The target in these notes is the Kil protein, and the sequence shown may be only one domain of it. The binder is a minibinder of 84 residues, built from helices. Both chains are numbered sequentially from their first residue.

Target, Kil protein: MNEPVRKGNVYRSPAPTAQAYLIMETGTKTATVINIRSGREYIIRLAALANEYELIGTPYATKKETI

Starting binder: MSKEERRYEEIAKQMIMAFASILKNQPKEEAEKLIKDNVKNFVRKGRRSGRPRLYLRQAKKAFKETGDPDFEFIVKLFEEELAQ

Backbone model:
């Protein structure tokens, strides 16, 4: 828990199909996600993502090349 | 560049980054299988929409910028699928 839902996270659905979703945008209570298999957009509640989905990827971090 | 076109480029970029993240955070064989299945779907859909090389372009760009072999692997997968 406690990993905030953020753009670039990838979540796996709890359903038997185990579909995976990429977070494109987050709002106050929901996120716009894209099914990585189909490319289709969906809206999923942040609470559902945080509590029912499995985080399987985070943004590939090329954090600032400031050093 | 149109808003719609910019959106497609951003989605493709984020998807390529997501594939690399999965390769780094999941067992290699499981990550590769998942990514191969998705590559097939995106090439098929891209051919139908007139944008078959959108994802390949983003993967090549990521490889040039980072030198990370995970992106090279992703490039190879898209190239192989597009050749079919």
């Amino acid at each position: 828990m406690n990993e905030p839902v953020r753009k670039g996270n990838v979540y796996r659905s709890p359903a038997p199909t185990a579909q995976a979703y990429l977070i494109m945008e987050t709002g106050t209570k929901t996120a716009t996600v894209i099914n990585i298999r189909s490319g289709r957009e969906y809206i999923i509640r942040l609470a559902a993502l945080a509590n029912e989905y499995e985080l399987i990827g985070t943004p590939y971090a090329t954090k600032k090349e400031t050093i | 560049m149109s808003k719609e076109e910019r959106r497609y480029e951003e989605i493709a970029k984020q998807m390529i980054m997501a594939f690399a993240s999965i390769l780094k955070n999941q067992p290699k064989e499981e990550a590769e299988k998942l990514i191969k299945d998705n590559v097939k779907n995106f090439v098929r859909k891209g051919r139908r929409s007139g944008r078959p090389r959108l994802y390949l372009r983003q993967a090549k760009k990521a490889f040039k910028e980072t030198g990370d072999p995970d992106f090279e692997f992703i490039v190879k997968l898209f190239e192989e699928e597009l050749a079919q």

The site is mostly strand. Its middle is greasy, with V10, L22, I23, M24, I34, L55 and I56 of the target, and charged residues sit among and around these: K7, R12, E25, R37 and E41. A loop running from I36 to S38 and another around T58 and P59 border the strands. A binder therefore has to offer apolar side chains to the middle, charges of the right sign to the charged positions, and polar groups to the loop backbone.

The starting design laid helix 1 across this surface. Its R7 formed a salt bridge with the target's E41 and its E10 one with K7. I11 sat against I34, Q14 against K7 and M24, and M15 against L22 and I36. Further along, A20 and K24 touched Y60. From helix 2, N38 hydrogen-bonded to the backbone of R37 and, like F42, packed against I36, while F71 of helix 4 reached Y60.

Every structure and every binding outcome described here was computed; none was measured in a laboratory. In each round, a pair of substitutions was made on the reference, meaning the best design up to that point. A pair predicted to improve binding became part of the new reference, and any other pair was dropped.

The first round paired A20G + I22R, both on helix 1. The double mutant was predicted to bind the target less avidly than the reference, which stayed as it was. In the reference, the binder's A20 lay against the target's Y60, while I22 made only slight contact with I36 and I56. Neither new side chain could be placed with confidence, so the contacts offer no direct explanation. A plausible inference is that a charged arginine was poorly suited to a spot beside two isoleucines, though the glycine may have contributed.

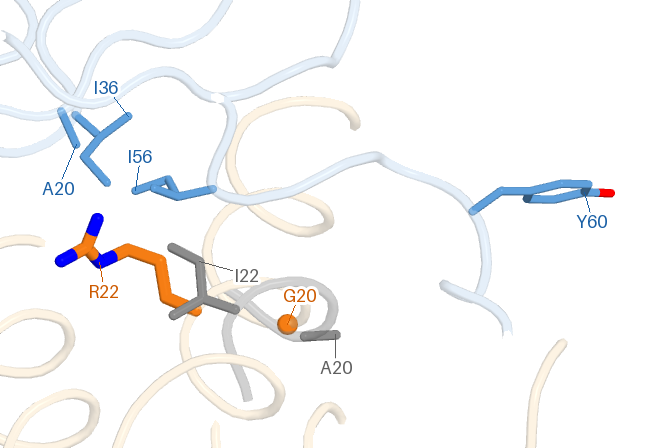
Close-up of A20G + I22R, with the old side chains in gray, the new ones in orange and the target's A20, I36, I56 and Y60 in blue. Each close-up shows one of several predicted models, with close polar atoms joined by dashes; some don't hold up in repeat predictions, and the text doesn't count them.

The next round tried Q14M + M15T, neighbors on helix 1. Predicted affinity for the target was maintained relative to the reference, and the pair was not carried forward. Q14 had rested on K7 and M24; M14 kept both and added L22. M15 had packed against L22 and I36, whereas T15 only grazed L22. Elsewhere, F19 of the binder gained contact with I36, and N41 with R37. Perhaps the apolar contact gained at 14 offset what the smaller, more polar threonine gave up at 15.

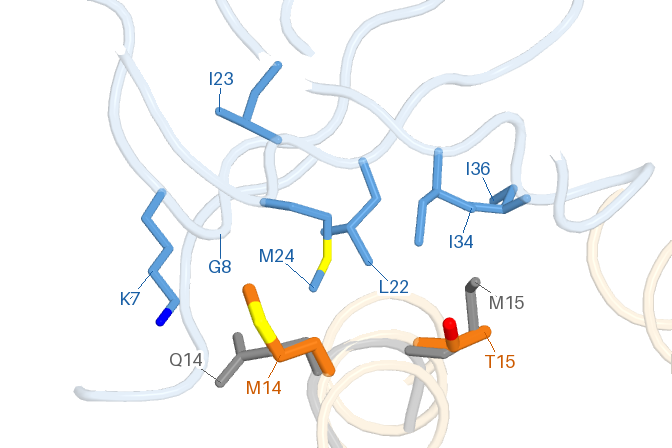
Close-up of Q14M + M15T, with the target's K7, G8, L22, I23, M24, I34 and I36.

Q14M came back in the following round, this time as Q14M + F19Y. The affinity conferred by this pair was predicted to exceed that of the reference, so both substitutions were kept. M14 again covered K7, L22 and M24. Position 19, also on helix 1, had held a phenylalanine without lasting contact to the target; Y19 now packed against I36. N41 picked up R37, while F42 let go of I36. The likely reason is added apolar and aromatic contact, but the two substitutions were never separated. Since the earlier pair shared Q14M, the comparison does suggest that F19Y was a better partner for it than M15T.

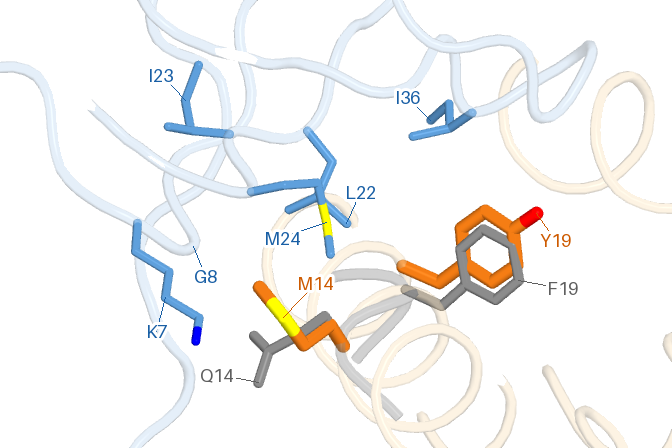
Close-up of Q14M + F19Y, with the target's K7, G8, L22, I23, M24 and I36.

M15T then returned on the new reference, joined by N41G on helix 2. M15T + N41G was predicted to be favorable for binding, and the pair was carried forward. T15 held on to I36 but lost the L22 contact that M15 had made. N41 had packed against R37 and hydrogen-bonded to its backbone, and G41 hardly met that residue. Meanwhile E10 gained M24, and S21 exchanged its packing on G57 for a hydrogen bond to the backbone of T58. The edited positions themselves lost contact, so the local picture does not account for the gain.

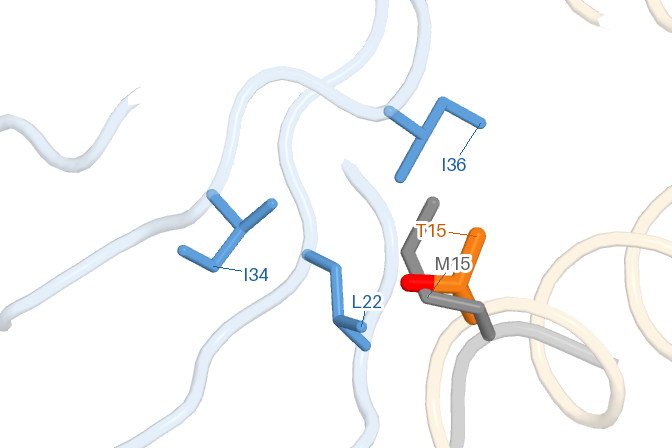
Close-up of M15T, with the target's L22, I34 and I36.

The next pair was R7L + I22V, both on helix 1. This mutant was predicted to bind the target far less avidly than the reference, and the reference stood. R7 had formed salt bridges with both E25 and E41 of the target, and L7 made no lasting contact at all. V22 kept the V10 and I56 contacts of I22. E10 also lost its salt bridge with K7 and its packing on M24. The probable cause is the lost positive charge opposite two acids, because the change at 22 left its contacts in place. The two were not tested apart.

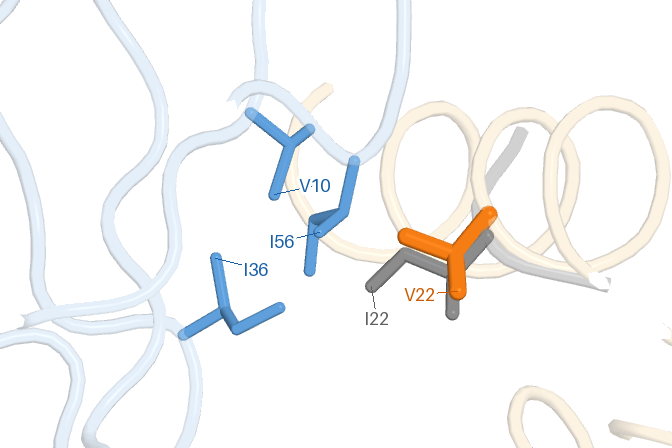
Close-up of I22V, with the target's V10, I36 and I56.

M17L + A18M changed two adjacent helix 1 residues. Predicted affinity fell by a large margin relative to the reference, which was retained. M17 had packed against Y60 of the target and A18 against L22. No trustworthy placement emerged for either new side chain, so what replaced those contacts is unknown. One possibility is that methionine was too bulky where a small alanine had fitted against L22, but the pair does not settle which substitution mattered.

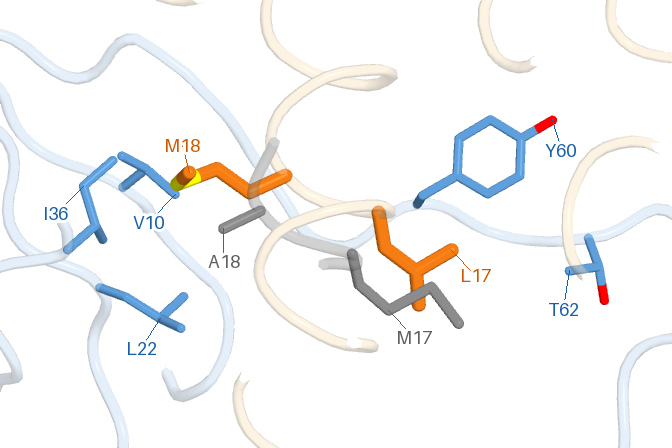
Close-up of M17L + A18M, with the target's V10, L22, I36, Y60 and T62.

Y19I + D37E came next, one on helix 1 and the other on helix 2. The affinity conferred by this pair was predicted to trail that of the reference by a wide margin, and neither change was kept. Y19 had packed on I36 and hydrogen-bonded to its backbone; I19 made no lasting contact. At 37, aspartate and glutamate alike only skimmed R37. R7 also lost its salt bridge with E25, E10 its contact with M24, and T15 its contact with I36, while S21 gained G57 and F42 gained I36. The change at 19 is the likelier culprit, since isoleucine has neither the aromatic ring nor the hydroxyl of tyrosine.

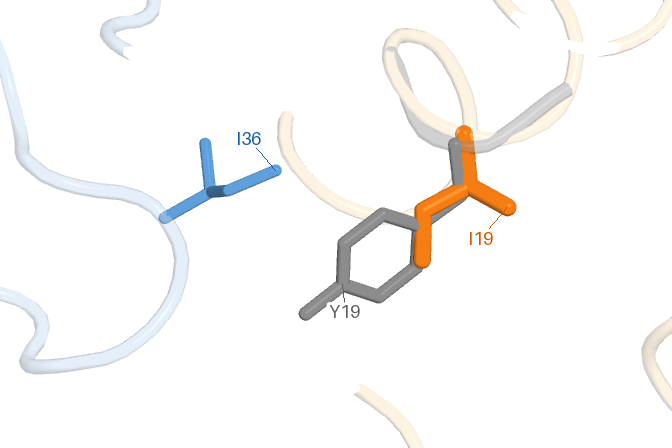
Close-up of Y19I, with the target's I36.

N25S + N38T shortened one polar side chain near the end of helix 1 and replaced another on helix 2. The pair was predicted to be strongly unfavorable for binding, so the reference did not change. N25 had packed on G57, and S25 instead hydrogen-bonded to the backbone of I56. N38 had touched I36 and R37 and hydrogen-bonded to the backbone of R37; T38 kept the packing but not the hydrogen bond. Both T15 and Y19 lost their contacts with I36, although I11 gained M24 and F42 gained I36. The lost polar contact at 38 may have contributed, but N25S cannot be excluded.

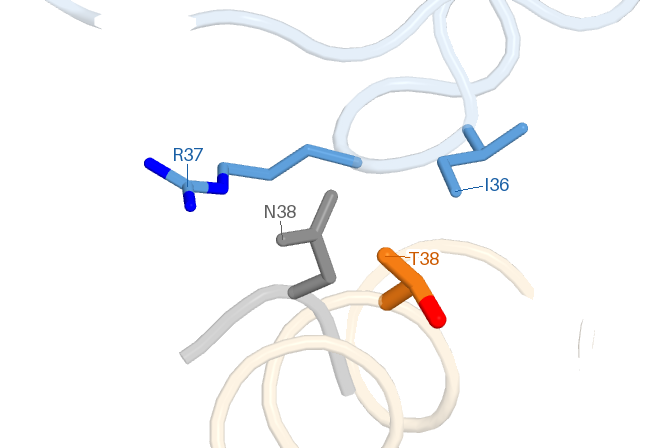
Close-up of N38T, with the target's I36 and R37.

M17R + D37Y revisited two positions already seen. This mutant was predicted to bind the target just about as the reference did, and it was not adopted. R17 packed against Y60 much as M17 had. Y37 packed against R37 of the target, where D37 had made only slight contact. The extra contact at 37 brought no predicted benefit. Position 17 seems able to take a long charged side chain, at least in this company.

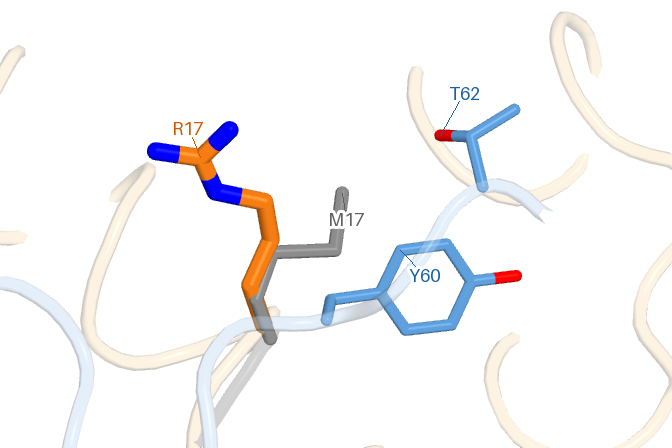
Close-up of M17R, with the target's Y60 and T62.

With E10K + G41N, the round reversed a charge on helix 1 and restored the asparagine on helix 2. Predicted affinity was maintained relative to the reference, which was left unchanged. E10 had formed a salt bridge with K7 and packed on M24; K10 put a second positive charge near K7. N41 packed against R37 and hydrogen-bonded to both its side chain and its backbone, where G41 had hardly touched it. The new polar contacts may have compensated for the charge repulsion, but the pair cannot prove it.

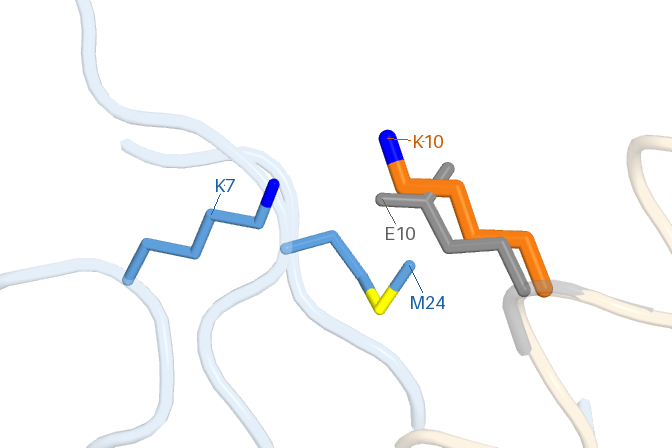
Close-up of E10K, with the target's K7 and M24.

Y19W + F71M altered aromatic residues on helices 1 and 4. The affinity conferred by this pair was predicted to trail that of the reference by far, and the pair was dropped. W19 only brushed I36, losing the packing and backbone hydrogen bond of Y19. M71 still packed on Y60, as F71 had. N25 lost G57 and N38 lost its hydrogen bond to the backbone of R37, despite new hydrogen bonds from Q26 to R12 and from K45 to the backbone of S38, and new packing of F42 on I36. The larger tryptophan probably did not fit as tyrosine had, since position 71 kept its contact.

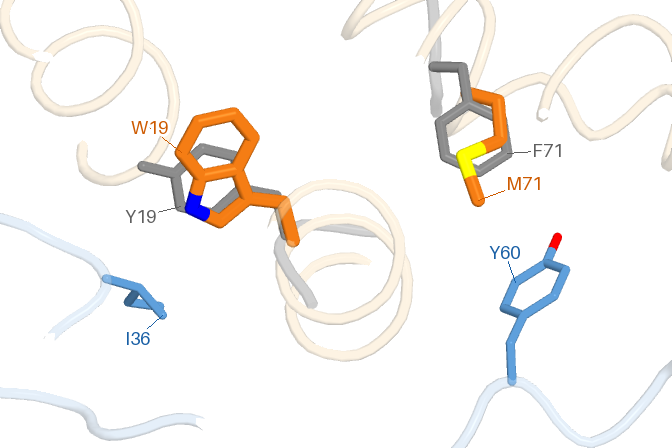
Close-up of Y19W + F71M, with the target's I36 and Y60.

E10Y + Y19F, both on helix 1, gave another pair involving position 19. It was predicted to be strongly unfavorable for binding, and the reference remained. E10 had contributed its salt bridge with K7 and its contact with M24, and Y19 its packing and hydrogen bond at I36. Neither replacement had a reliable modelled position, so no new contacts can be compared. Tyrosine at 10 cannot supply the negative charge, and phenylalanine at 19 lacks the hydroxyl; either loss, or both, could have mattered.

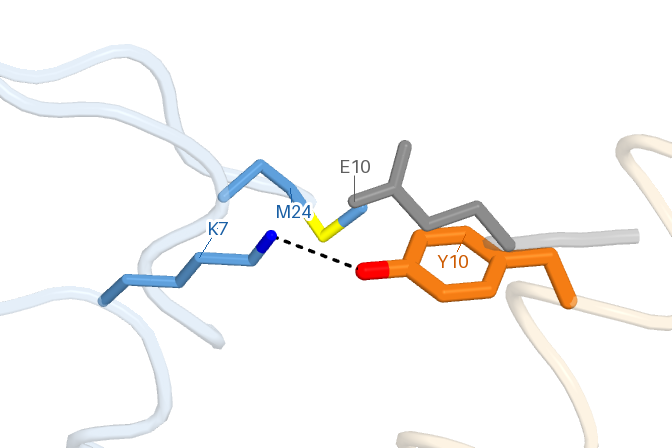
Close-up of E10Y, with the target's K7 and M24.

R7N + I22L again combined a change at 7 with a modest one at 22. This mutant was predicted to bind the target far less avidly than the reference, which stayed in place. N7 made no lasting contact, so the salt bridges from R7 to E25 and E41 were gone. L22 packed against V10 and I56 just as I22 had. E10 lost M24, and N25 lost G57. As with R7L, the missing positive charge is the likeliest reason, although the partner change at 22 was present here too.

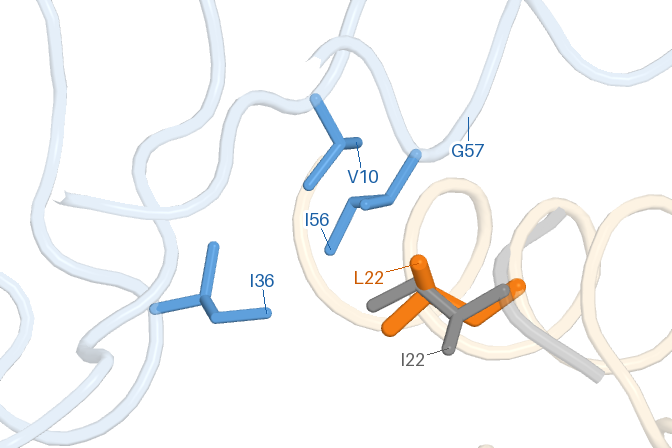
Close-up of I22L, with the target's V10, I36, I56 and G57.

Y55H + A62K moved to helix 3. Predicted affinity increased relative to the reference, and both substitutions were carried forward. None of the side chains involved, old or new, had a lasting contact with the target. Other positions shifted: I11 gained M24, and S21 gained G57 and T58, while M17 and A20 lost Y60 and Y19 lost its hydrogen bond to the backbone of I36. Nothing at the edited positions explains the improvement, so any effect must be indirect.

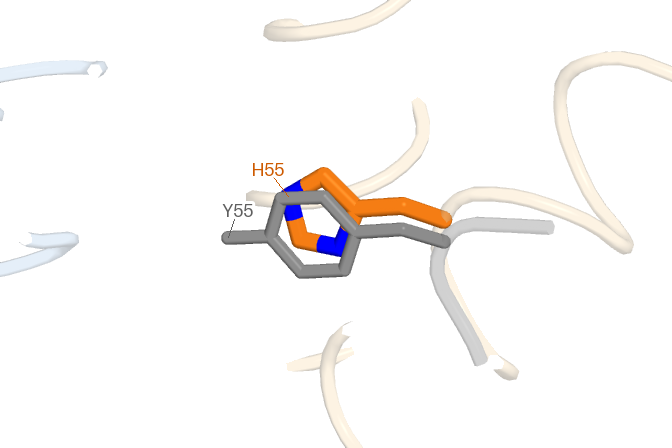
Close-up of Y55H, where no target residue is near enough to be drawn.

I22E + L34I placed an acid on helix 1 and a close relative of leucine on helix 2. The affinity conferred by this pair was predicted to trail that of the reference by a large margin, so neither was kept. I22 had packed on V10 and I56, and L34 had lightly touched R12, A20 and I56 of the target. Neither new side chain was placed reliably. The inference is that a negative charge was out of place among apolar residues at 22, with L34I the much milder change.

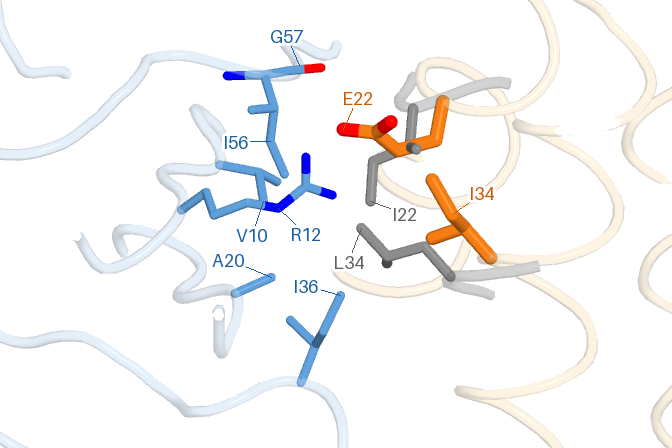
Close-up of I22E + L34I, with the target's V10, R12, A20, I36, I56 and G57.

L34I reappeared with a new partner on helix 2, as L34I + G46N. The pair was predicted to be favorable for binding and was carried forward into the reference. I34 kept only light contact with R12. G46 had made no lasting contact, whereas N46 hydrogen-bonded to the backbone of S38. N25 regained G57, I22 lost V10, and E10 came near E25, a like charge. The new polar contact at 46 is a reasonable explanation, though L34I came with it. The result also makes L34I an unlikely main cause of the loss seen alongside I22E.

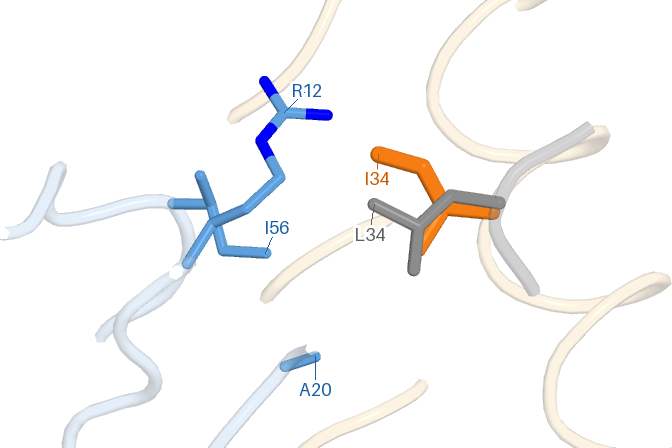
Close-up of L34I, with the target's R12, A20 and I56.

I22V + E30H returned to position 22 and altered an acid on helix 2. This mutant was predicted to bind the target less avidly than the reference, and it was set aside. V22 packed on both V10 and I56, where I22 had by now kept only I56. E30 had formed a salt bridge with R12; H30 made a hydrogen bond to it instead. I34 gained I56, but F42 lost R37 and S38. The weaker charge complementarity at 30 is a likely reason, because contact at 22 did not shrink.

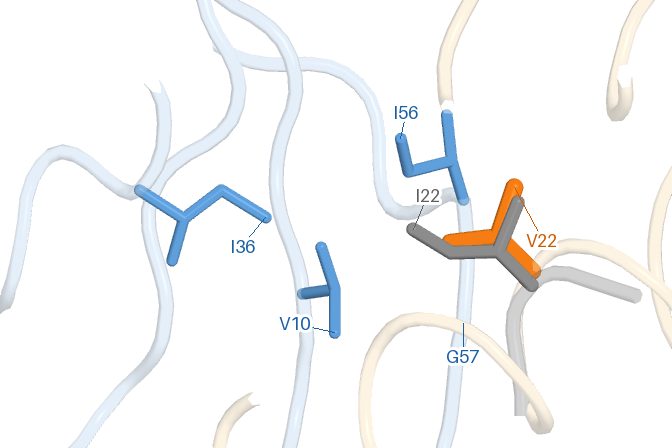
Close-up of I22V, with the target's V10, I36, I56 and G57.

Q26V + F42K changed the loop after helix 1 and a helix 2 aromatic. Predicted affinity decreased greatly relative to the reference, and the pair was rejected. Q26 had packed on I56 and hydrogen-bonded to its backbone; V26 kept only the packing. F42 had covered R37, S38 and G39, with a hydrogen bond between its own backbone and that of R37. K42 lost these and made a side-chain hydrogen bond to the backbone of I36. Y19 regained its hydrogen bond to the backbone of I36 and I22 regained V10, but E10 and I11 lost M24. Losing polar contact at 26 and apolar cover at 42 probably both hurt, in unknown proportion.

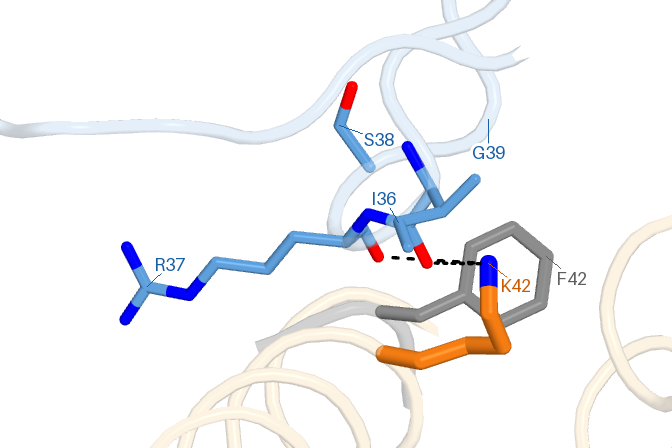
Close-up of F42K, with the target's I36, R37, S38 and G39.

The best design overall was the reference established by L34I + G46N. It carried Q14M, M15T, F19Y, L34I, N41G, G46N, Y55H and A62K, and it was predicted to bind far better than the starting design.

Final binder: MSKEERRYEEIAKMTIMAYASILKNQPKEEAEKIIKDNVKGFVRKNRRSGRPRLHLRQAKKKFKETGDPDFEFIVKLFEEELAQ

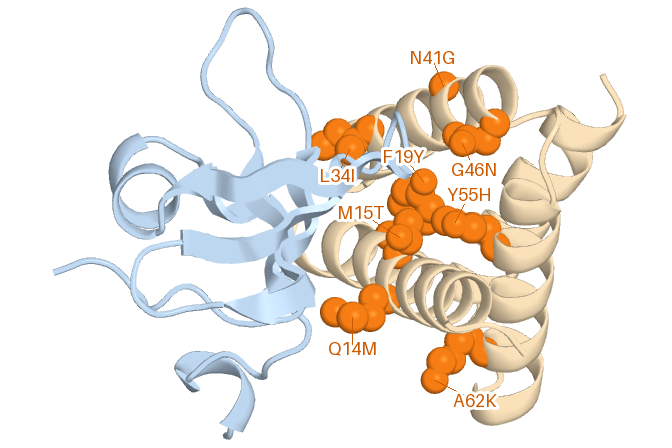
The whole final complex, with the target in pale blue, the binder in pale orange and the side chains that differ from the start as orange spheres.

What, then, do the predictions favor against this target? At the charged positions, they favor matched charges. Arginine at 7 faced E25 and E41, and both pairs that removed it were predicted to be far worse. Glutamate at 30 faced R12, and histidine there came with a loss. The acid at 10 met K7, but it looks less essential, since lysine was tolerated alongside G41N.

Along the apolar middle, I11 and M14 covered M24, with I11 also on I34 and M14 also on L22. Methionine at 14 came in with a favorable pair, though it was never tested alone. Isoleucine is the safest choice at 22: pairs bringing arginine or glutamate there were predicted to be worse, and valine and leucine appeared only in losing pairs, whose partners may bear the blame. Tyrosine is favored at 19 against I36, as pairs bringing isoleucine, tryptophan or phenylalanine all lost heavily. Its hydrogen bond there seems dispensable, because the design improved in a round where it disappeared. Small alanine at 18 is also worth keeping, with the doubt that its only test included M17L.

Near the loops, the predictions favor polar side chains that reach the backbone: S21 and N25 at T58, Q26 at I56, N38 at R37 and N46 at S38. F42 adds apolar cover over R37 to G39. What to avoid is removing the charge at 7, putting charge at 22, or trading away F42 together with Q26. More contact is not always better, either: glycine at 41 was part of an improvement, and restoring asparagine there with E10K brought no gain. Finally, Y55H + A62K helped without touching the target, a reminder that a predicted benefit need not have a visible cause at the interface.